Side-chain changes in a nanobody modelled against a bacterial glucokinase

The starting design was a 121-residue nanobody (VHH) that sat with all three CDR loops against a glucokinase from Microbacteriaceae, in a sequence that may represent just one domain of the protein. The structures and binding effects described here were all computed, and only experiments could confirm them.

Target sequence: MASVAILVNGLPGSGKSSLARQLGGILGAPVLAKDALKESFGELLPDGDSARLGGIAMDTLWRLAAETEGGVIVDAVLDRSRDLEFARRGLEVAGSPRTVELWCEVPVEVARERFAARQPSRAGVHRDWDAAFEAFQPLALGPVVRVDTSGPVEFEALVLELGSHFL

Starting nanobody: QVQLVESGGGLVQAGGSLRLSCAASGRTSRIKIAGWFRQAPGKEREFVAVVILNSGITDYAHSVKGRFTISRDNAKNTVYLQMNSLKPEDTAVYYCAVAHGFARKDDFQYWGQGTQVTVSS

Structure prediction before any mutation:
Amino acid sequence: MASVAILVNGLPGSGKSSLARQLGGILGAPVLAKDALKESFGELLPDGDSARLGGIAMDTLWRLAAETEGGVIVDAVLDRSRDLEFARRGLEVAGSPRTVELWCEVPVEVARERFAARQPSRAGVHRDWDAAFEAFQPLALGPVVRVDTSGPVEFEALVLELGSHFL
Amino acid sequence: QVQLVESGGGLVQAGGSLRLSCAASGRTSRIKIAGWFRQAPGKEREFVAVVILNSGITDYAHSVKGRFTISRDNAKNTVYLQMNSLKPEDTAVYYCAVAHGFARKDDFQYWGQGTQVTVSS
């Protein structure tokens, strides 16, 4: 069961996956990424419905978090209006950890540009930027720490701020 | 299971220095955070310093900031506390503690037996 969860959240293209990986290395904590699971499931079921596979990936992620002892980092795009009740239930499955949410904050234009640049294979089979992303809000199931990811992240300061919620 | 053994305590004059060591043995590969705590007679145990073993990032209680330095040697499974400019108020039993992941101060899972530090005026 997880005792602590750090939700690394933000718009697609906000740099949340890069931040989550770096933070995991700094803290020595496992990083559970929704997109990595969904990609694996899509390879197994190539004709599977994308939204359904995304839901299965999130359910799997919460169950994996339940197998951890101590802190876990969750890397997923989670919107308050869309995902709040599913995330609340998922955190219960994980062991009702103390939770802090990192909201990776960038101007929408920067997120859109990064999203387009990170998926060059999209020229053949890809999804366009979804305008609905621009209305996404943090879950706020615990303290929300906003992190400017438009430039380099000051990880030592971030870790000390996270410690104020846990240590 | 993890066993922690503190050493390096003793008697020192005010203004002096001591270096505490905490050697970990057992299933140490899952330890992520190590810290030092202290307890003076008749007082509650208090936080002194913490280090994240993977990165070496540290934090300190206000009362010791600038005087005490926590460090680690991951190859030796050992954590240190360098205590400089010691004051009589630093007199306490010092405890090493570790946790497998992020932990609140009250969530440290393994504790040493303590080492006495006495600072004479």

Numbering runs sequentially along each chain and follows no antibody scheme. In CDR1, R30 formed a salt bridge with target E69, and K32 hydrogen-bonded to the backbone of target G28. CDR2 lay across two target helices. At the end of one, the nanobody's N54 and S55 hydrogen-bonded to the backbones of target G25 and I26, while its I52 rested on target L27. Along the other, its I57 met target E156 and V159, and its D59 met target L160. From CDR3, F102 leaned on target L27, K105 on target L167, and R104 on target R98 and F166.

Every substitution below was made in the nanobody. Each variant was built on, and compared with, the best design up to that point, called the current lead.

The first variant combined I52->M and S55->A in CDR2, and predicted binding was much weaker. No reliable bound arrangement emerged. Alanine lacks the hydroxyl that serine could offer the backbone of target I26, and methionine is longer and more flexible than the isoleucine that lay against target L27. Either change could have been responsible.

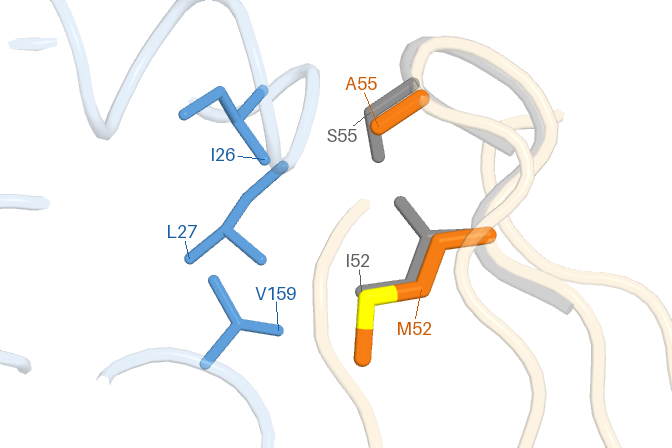
I52->M and S55->A beside target I26, L27 and V159, with old side chains in gray, new ones in orange and target residues in blue. Dashes in these pictures mark polar contacts in a single prediction; the text goes by what most predictions agree on, which may be fewer bonds.

With R104->K in CDR3, predicted binding was essentially unchanged, and the starting design stayed the current lead. Lysine reproduced what arginine had done: it lay against target R98 and F166, kept the main-chain hydrogen bond to F166, and still put a positive charge near the positive R98. A bond between backbones needs no particular side chain, which may explain the tolerance.

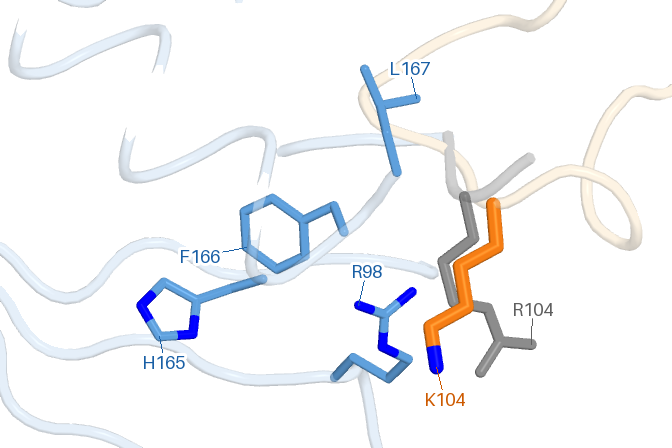
R104->K with target R98, F166 and L167.

Making I57->M, T58->R and F102->W together was predicted to diminish binding sharply. The complex could not be modelled with confidence. I57 had fitted against target E156 and V159, F102 had rested on target L27, and T58 had only grazed target L160. The bulkier tryptophan may have been hard to accommodate, but its effect could not be separated from the others.

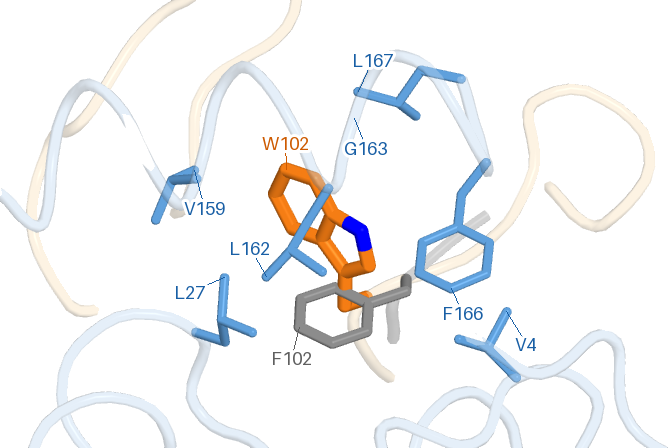
F102->W among target L27, V159, G163 and F166.

T58->L on its own was predicted to bind worse. Leucine, like threonine, only brushed target L160, so the contacts did not explain the loss. One possibility is that the beta-branched threonine better suited the nanobody's own strand.

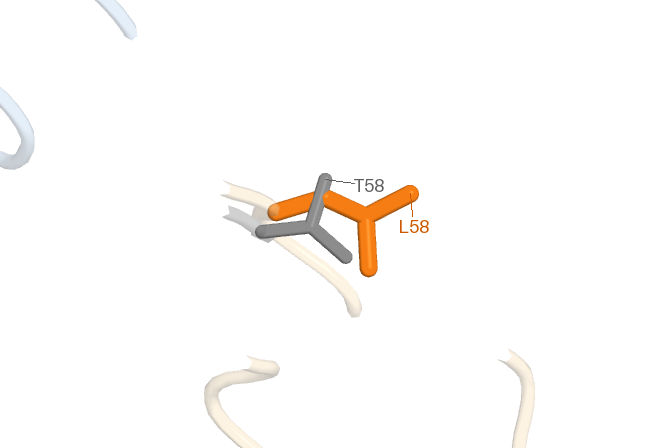
T58->L, with no target residue near enough to be drawn.

For S55->D, G101->N and F102->E, predicted binding was far weaker. This variant had no dependable placement on the target. It put one negative charge where serine had bonded to the backbone of target I26, and another where phenylalanine had covered target L27. Burying carboxylates against backbone carbonyls or a leucine is generally costly. The asparagine, replacing a glycine that skimmed target G70 and G71, could not be judged separately.

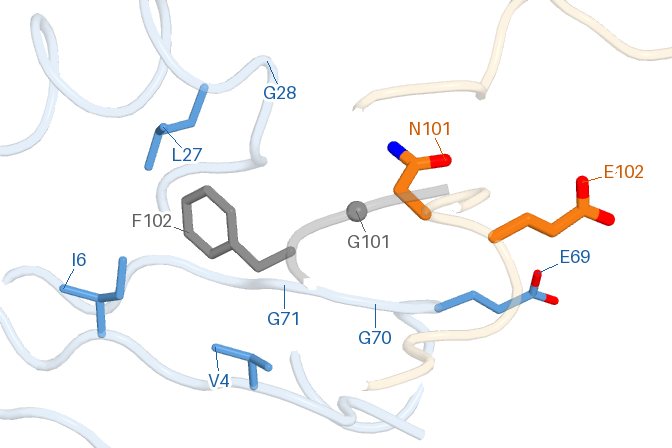
G101->N and F102->E overlaid on the current lead's pose, near target V4, I6, L27, G70 and G71.

A variant carrying I52->F, N54->D and I57->L was predicted to bind much worse. Its position on the target was left uncertain. Aspartate cannot donate a hydrogen bond as asparagine can, so it would be a poor partner for the backbone carbonyl of target G25. The other substitutions stayed hydrophobic but changed the shapes presented to target L27 and V159.

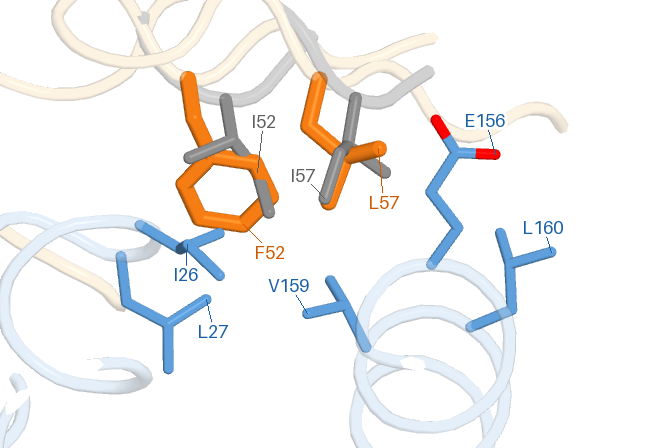
I52->F and I57->L facing target I26, L27, E156, V159 and L160.

The single substitution N54->F was predicted to diminish binding greatly. This change alone left the nanobody without a credible docked position. Asparagine had bonded to the backbone of target G25 and nestled against target G28. Glycines leave the main chain exposed, and this helix end probably suited a compact polar group better than a large ring with no donor.

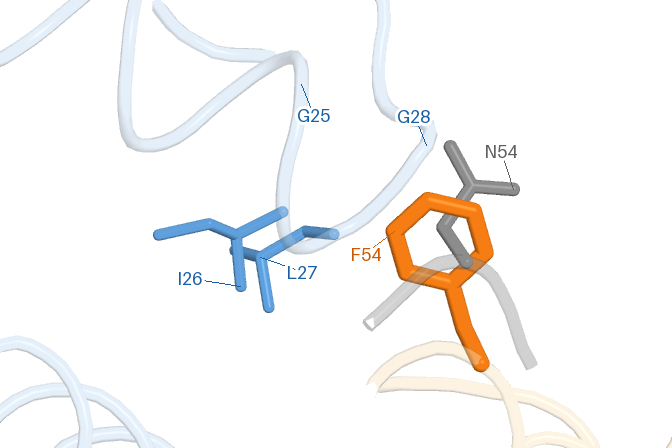
N54->F next to target G25, I26, L27 and G28.

Pairing I52->N with D59->F made predicted binding much weaker. Again, no trustworthy complex was obtained. Phenylalanine might seem a better neighbour than aspartate for target L160, but the same variant replaced the hydrophobic partner of target L27 with a polar amide. Any benefit at position 59, if there was one, was hidden.

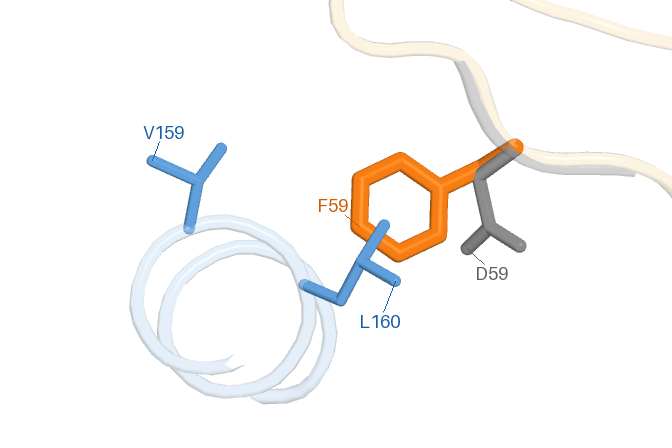
D59->F overlaid on the current lead's pose, beside target V159 and L160.

G101->F in CDR3 was predicted to boost binding, and this variant became the current lead. Glycine had made only glancing contact with target G70 and G71. The new ring settled against both and also reached target V4, I6, L27 and A29. It apparently filled a hydrophobic hollow between strands and the helix end that glycine had left empty. That seemed to outweigh the loss of packing between the nanobody's R104 and target R98.

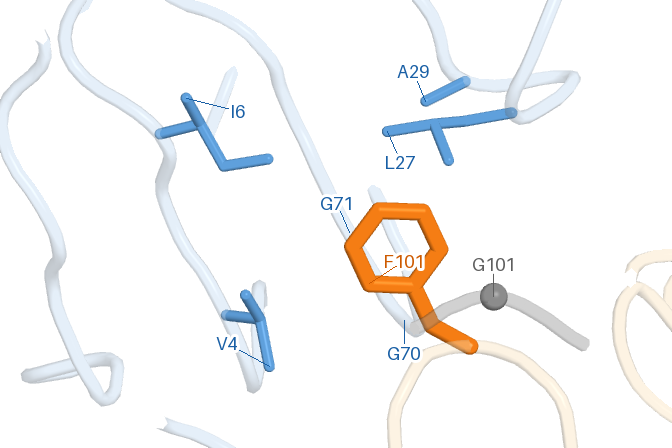
G101->F surrounded by target V4, I6, L27, A29, G70 and G71.

When I52->L, N54->A and K105->R were introduced, predicted binding was weaker. Leucine only grazed target L27, where isoleucine had sat firmly, and alanine gave up both the bond to target G25 and the close fit against G28. Arginine lightly touched target L167, with which lysine had no lasting contact in the current lead. The loosened CDR2 was the likelier cause.

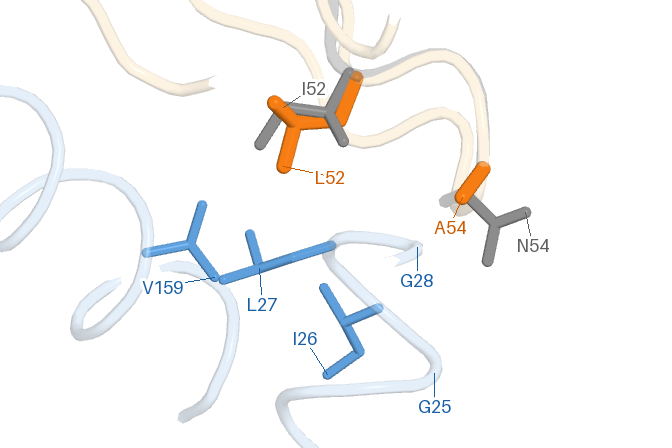
I52->L and N54->A alongside target G25, I26, L27, G28 and V159.

The CDR3 combination H100->Y, K105->R and F108->W was predicted to bind much better, and it took over as the current lead. Histidine had just brushed target G70, whereas tyrosine lay against target E69, where its ring could cover the glutamate's carbon chain. Neither position 105 nor 108 held a stable target contact before or after. Elsewhere, R104 regained its packing on target R98, while D107 lost a salt bridge to that residue. Tyrosine made the visible new contact, but tryptophan or arginine might have helped shape the loop, so the gain belonged to the set.

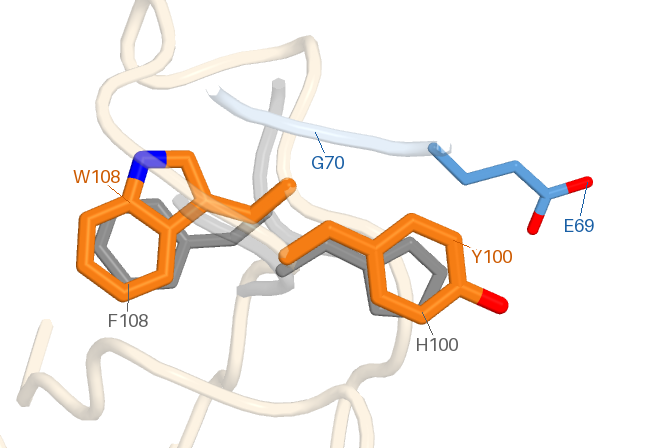
H100->Y and F108->W, shown with target E69 and G70.

Combining I52->L, N54->R and T58->A was predicted to diminish binding severely. Leucine again made only light contact with target L27, and alanine remained at the fringe of target L160. Arginine kept the bond to target G25 and the contact with G28, but the neighbouring S55 lost its bond to target I26. Preserving the hydrogen bond at position 54 was therefore not enough, and the fit of the whole loop probably mattered.

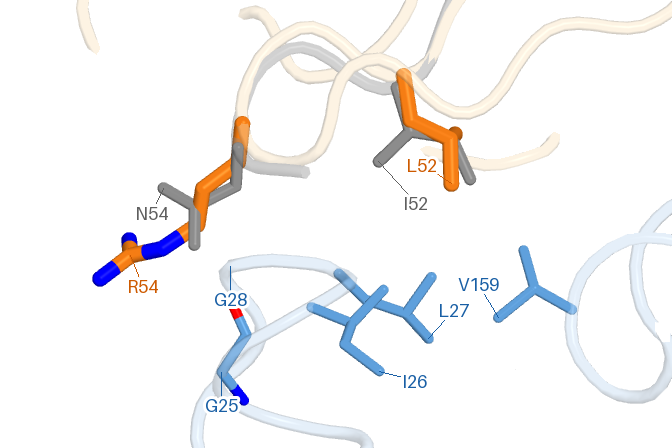
I52->L and N54->R near target G25, I26, L27, G28 and V159.

With F101->I alone, predicted binding was far weaker. Isoleucine still met target V4 and G71 but no longer packed against I6, L27, A29 or G70. Its neighbours rearranged: F102 picked up target I6 and V159, Y100 moved from target E69 to G70, and I57 lost target V159. Hydrophobicity alone evidently did not suffice, and the hollow seemed to need the reach and flat face of a ring.

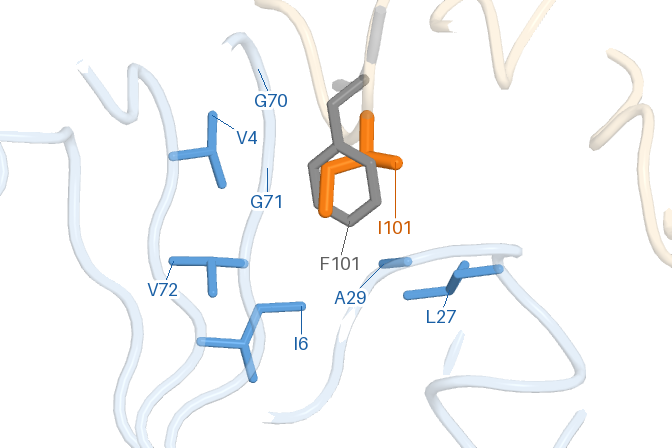
F101->I with target V4, I6, L27, A29, G70 and G71.

The CDR2 set I52->S, S55->F and I57->V was predicted to bind far worse. The modelling found no convincing way to seat it. Serine and valine offered less nonpolar surface to target L27 and V159, while phenylalanine put a bulky group where a small hydroxyl had met the backbone of target I26. Underfilling and crowding could both have contributed.

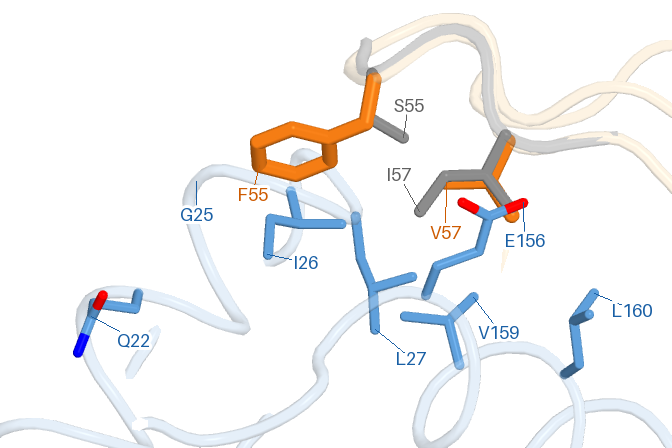
S55->F and I57->V overlaid on the current lead's pose, by target I26, L27, E156 and V159.

Y100->L, F101->I and F102->Y together left predicted binding much weaker. Leucine lost the contact with target E69, and isoleucine packed only against target G70 and G71. Tyrosine preserved the contacts phenylalanine had in the current lead, with target L27, G163 and F166, and R105 gained one with target L167. Since F101->I had been so costly alone, the result said little about the other two substitutions.

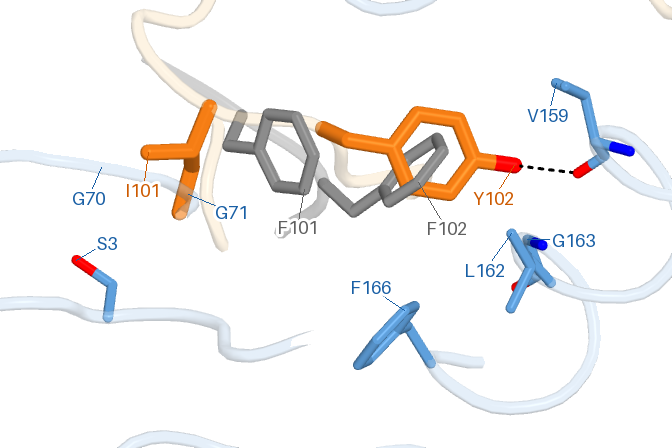
F101->I and F102->Y among target G70, G71, V159, G163 and F166.

A variant with S55->W, Y100->L and F101->T was predicted to diminish binding heavily. Its binding geometry could not be established. It removed the rings lying against target E69 and in the hollow by target V4 and I6, and placed the largest side chain at the serine's site beside target I26. Each was a plausible liability.

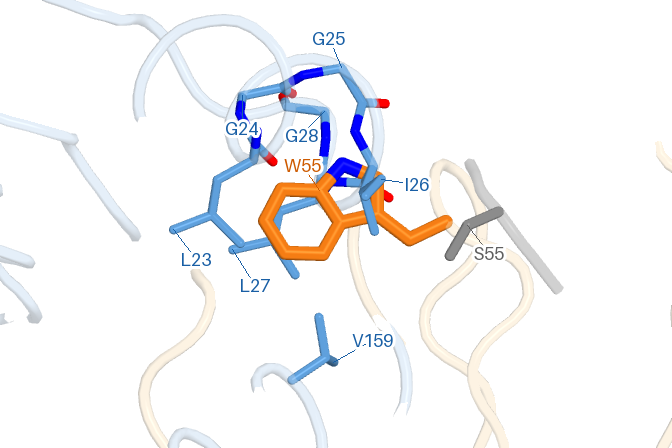
S55->W overlaid on the current lead's pose, next to target G25, I26, L27 and G28.

With R30->P in CDR1 and Q109->D in CDR3, predicted binding was stronger, and both were carried into the current lead. Proline gave up arginine's salt bridge and barely reached target E69, but the nanobody's R27 took over the pairing. R104 also gained contact with target L167, while position 109 stayed clear of the target. Proline may have stiffened CDR1 in a useful shape, although neither substitution was tested alone.

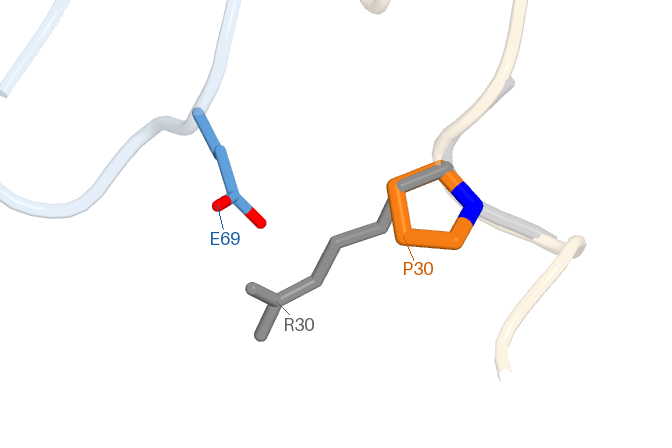
R30->P beside target E69.

K32->P with I57->Y was predicted to bind much worse. The nanobody shifted on the target. Proline, which has no hydrogen-bond donor, lost the bond to target G28 and lay against L27 instead, while tyrosine kept target E156 but traded V159 for L160. The nanobody's V50 and I52 moved onto target L160, with I52 leaving L27 and also meeting E156. N54 lost its packing on target G28, and S55 its bond to target I26. The new contacts apparently could not replace the hold on the helix end.

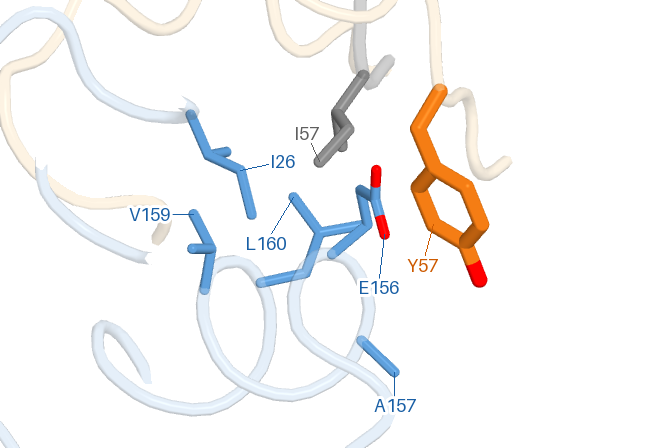
I57->Y near target I26, E156, V159 and L160.

The best design overall carried R30->P, H100->Y, G101->F, K105->R, F108->W and Q109->D. Its predicted binding was much stronger than that of the starting design, and its interface was modelled with confidence.

Final nanobody: QVQLVESGGGLVQAGGSLRLSCAASGRTSPIKIAGWFRQAPGKEREFVAVVILNSGITDYAHSVKGRFTISRDNAKNTVYLQMNSLKPEDTAVYYCAVAYFFARRDDWDYWGQGTQVTVSS

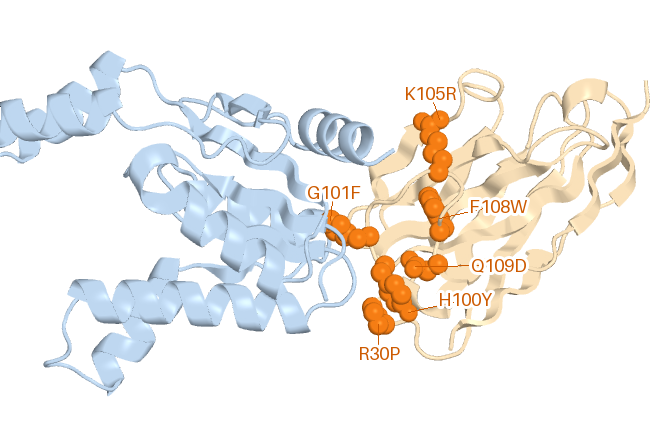
The whole final complex, with the target in pale blue, the nanobody in pale orange and side chains that differ from the start as orange spheres.

For this target, the predictions favored a hydrophobic CDR3 core next to an undisturbed CDR2. The clearest preference was for phenylalanine at nanobody position 101, filling the hollow lined by target V4, I6, L27, A29, G70 and G71. Beside it, the best design placed F102 against target L27, G163 and F166, and offered target E69 both a ring, Y100, and a positive charge, R27. Position 104 accepted arginine or lysine while its backbone bonded to target F166.

At the target's G25 to G28 helix end, the predictions favored keeping the hydrogen-bonding K32, N54 and S55, with the branched hydrophobic I52 and I57 on target L27 and V159. Every variant that altered CDR2 had weaker predicted binding, though only N54->F and T58->L were tested singly. The changes to avoid were a smaller aliphatic side chain at 101, a large ring at 54 and, less certainly, bulk at 55 or a negative charge against target L27 and the exposed backbone around it.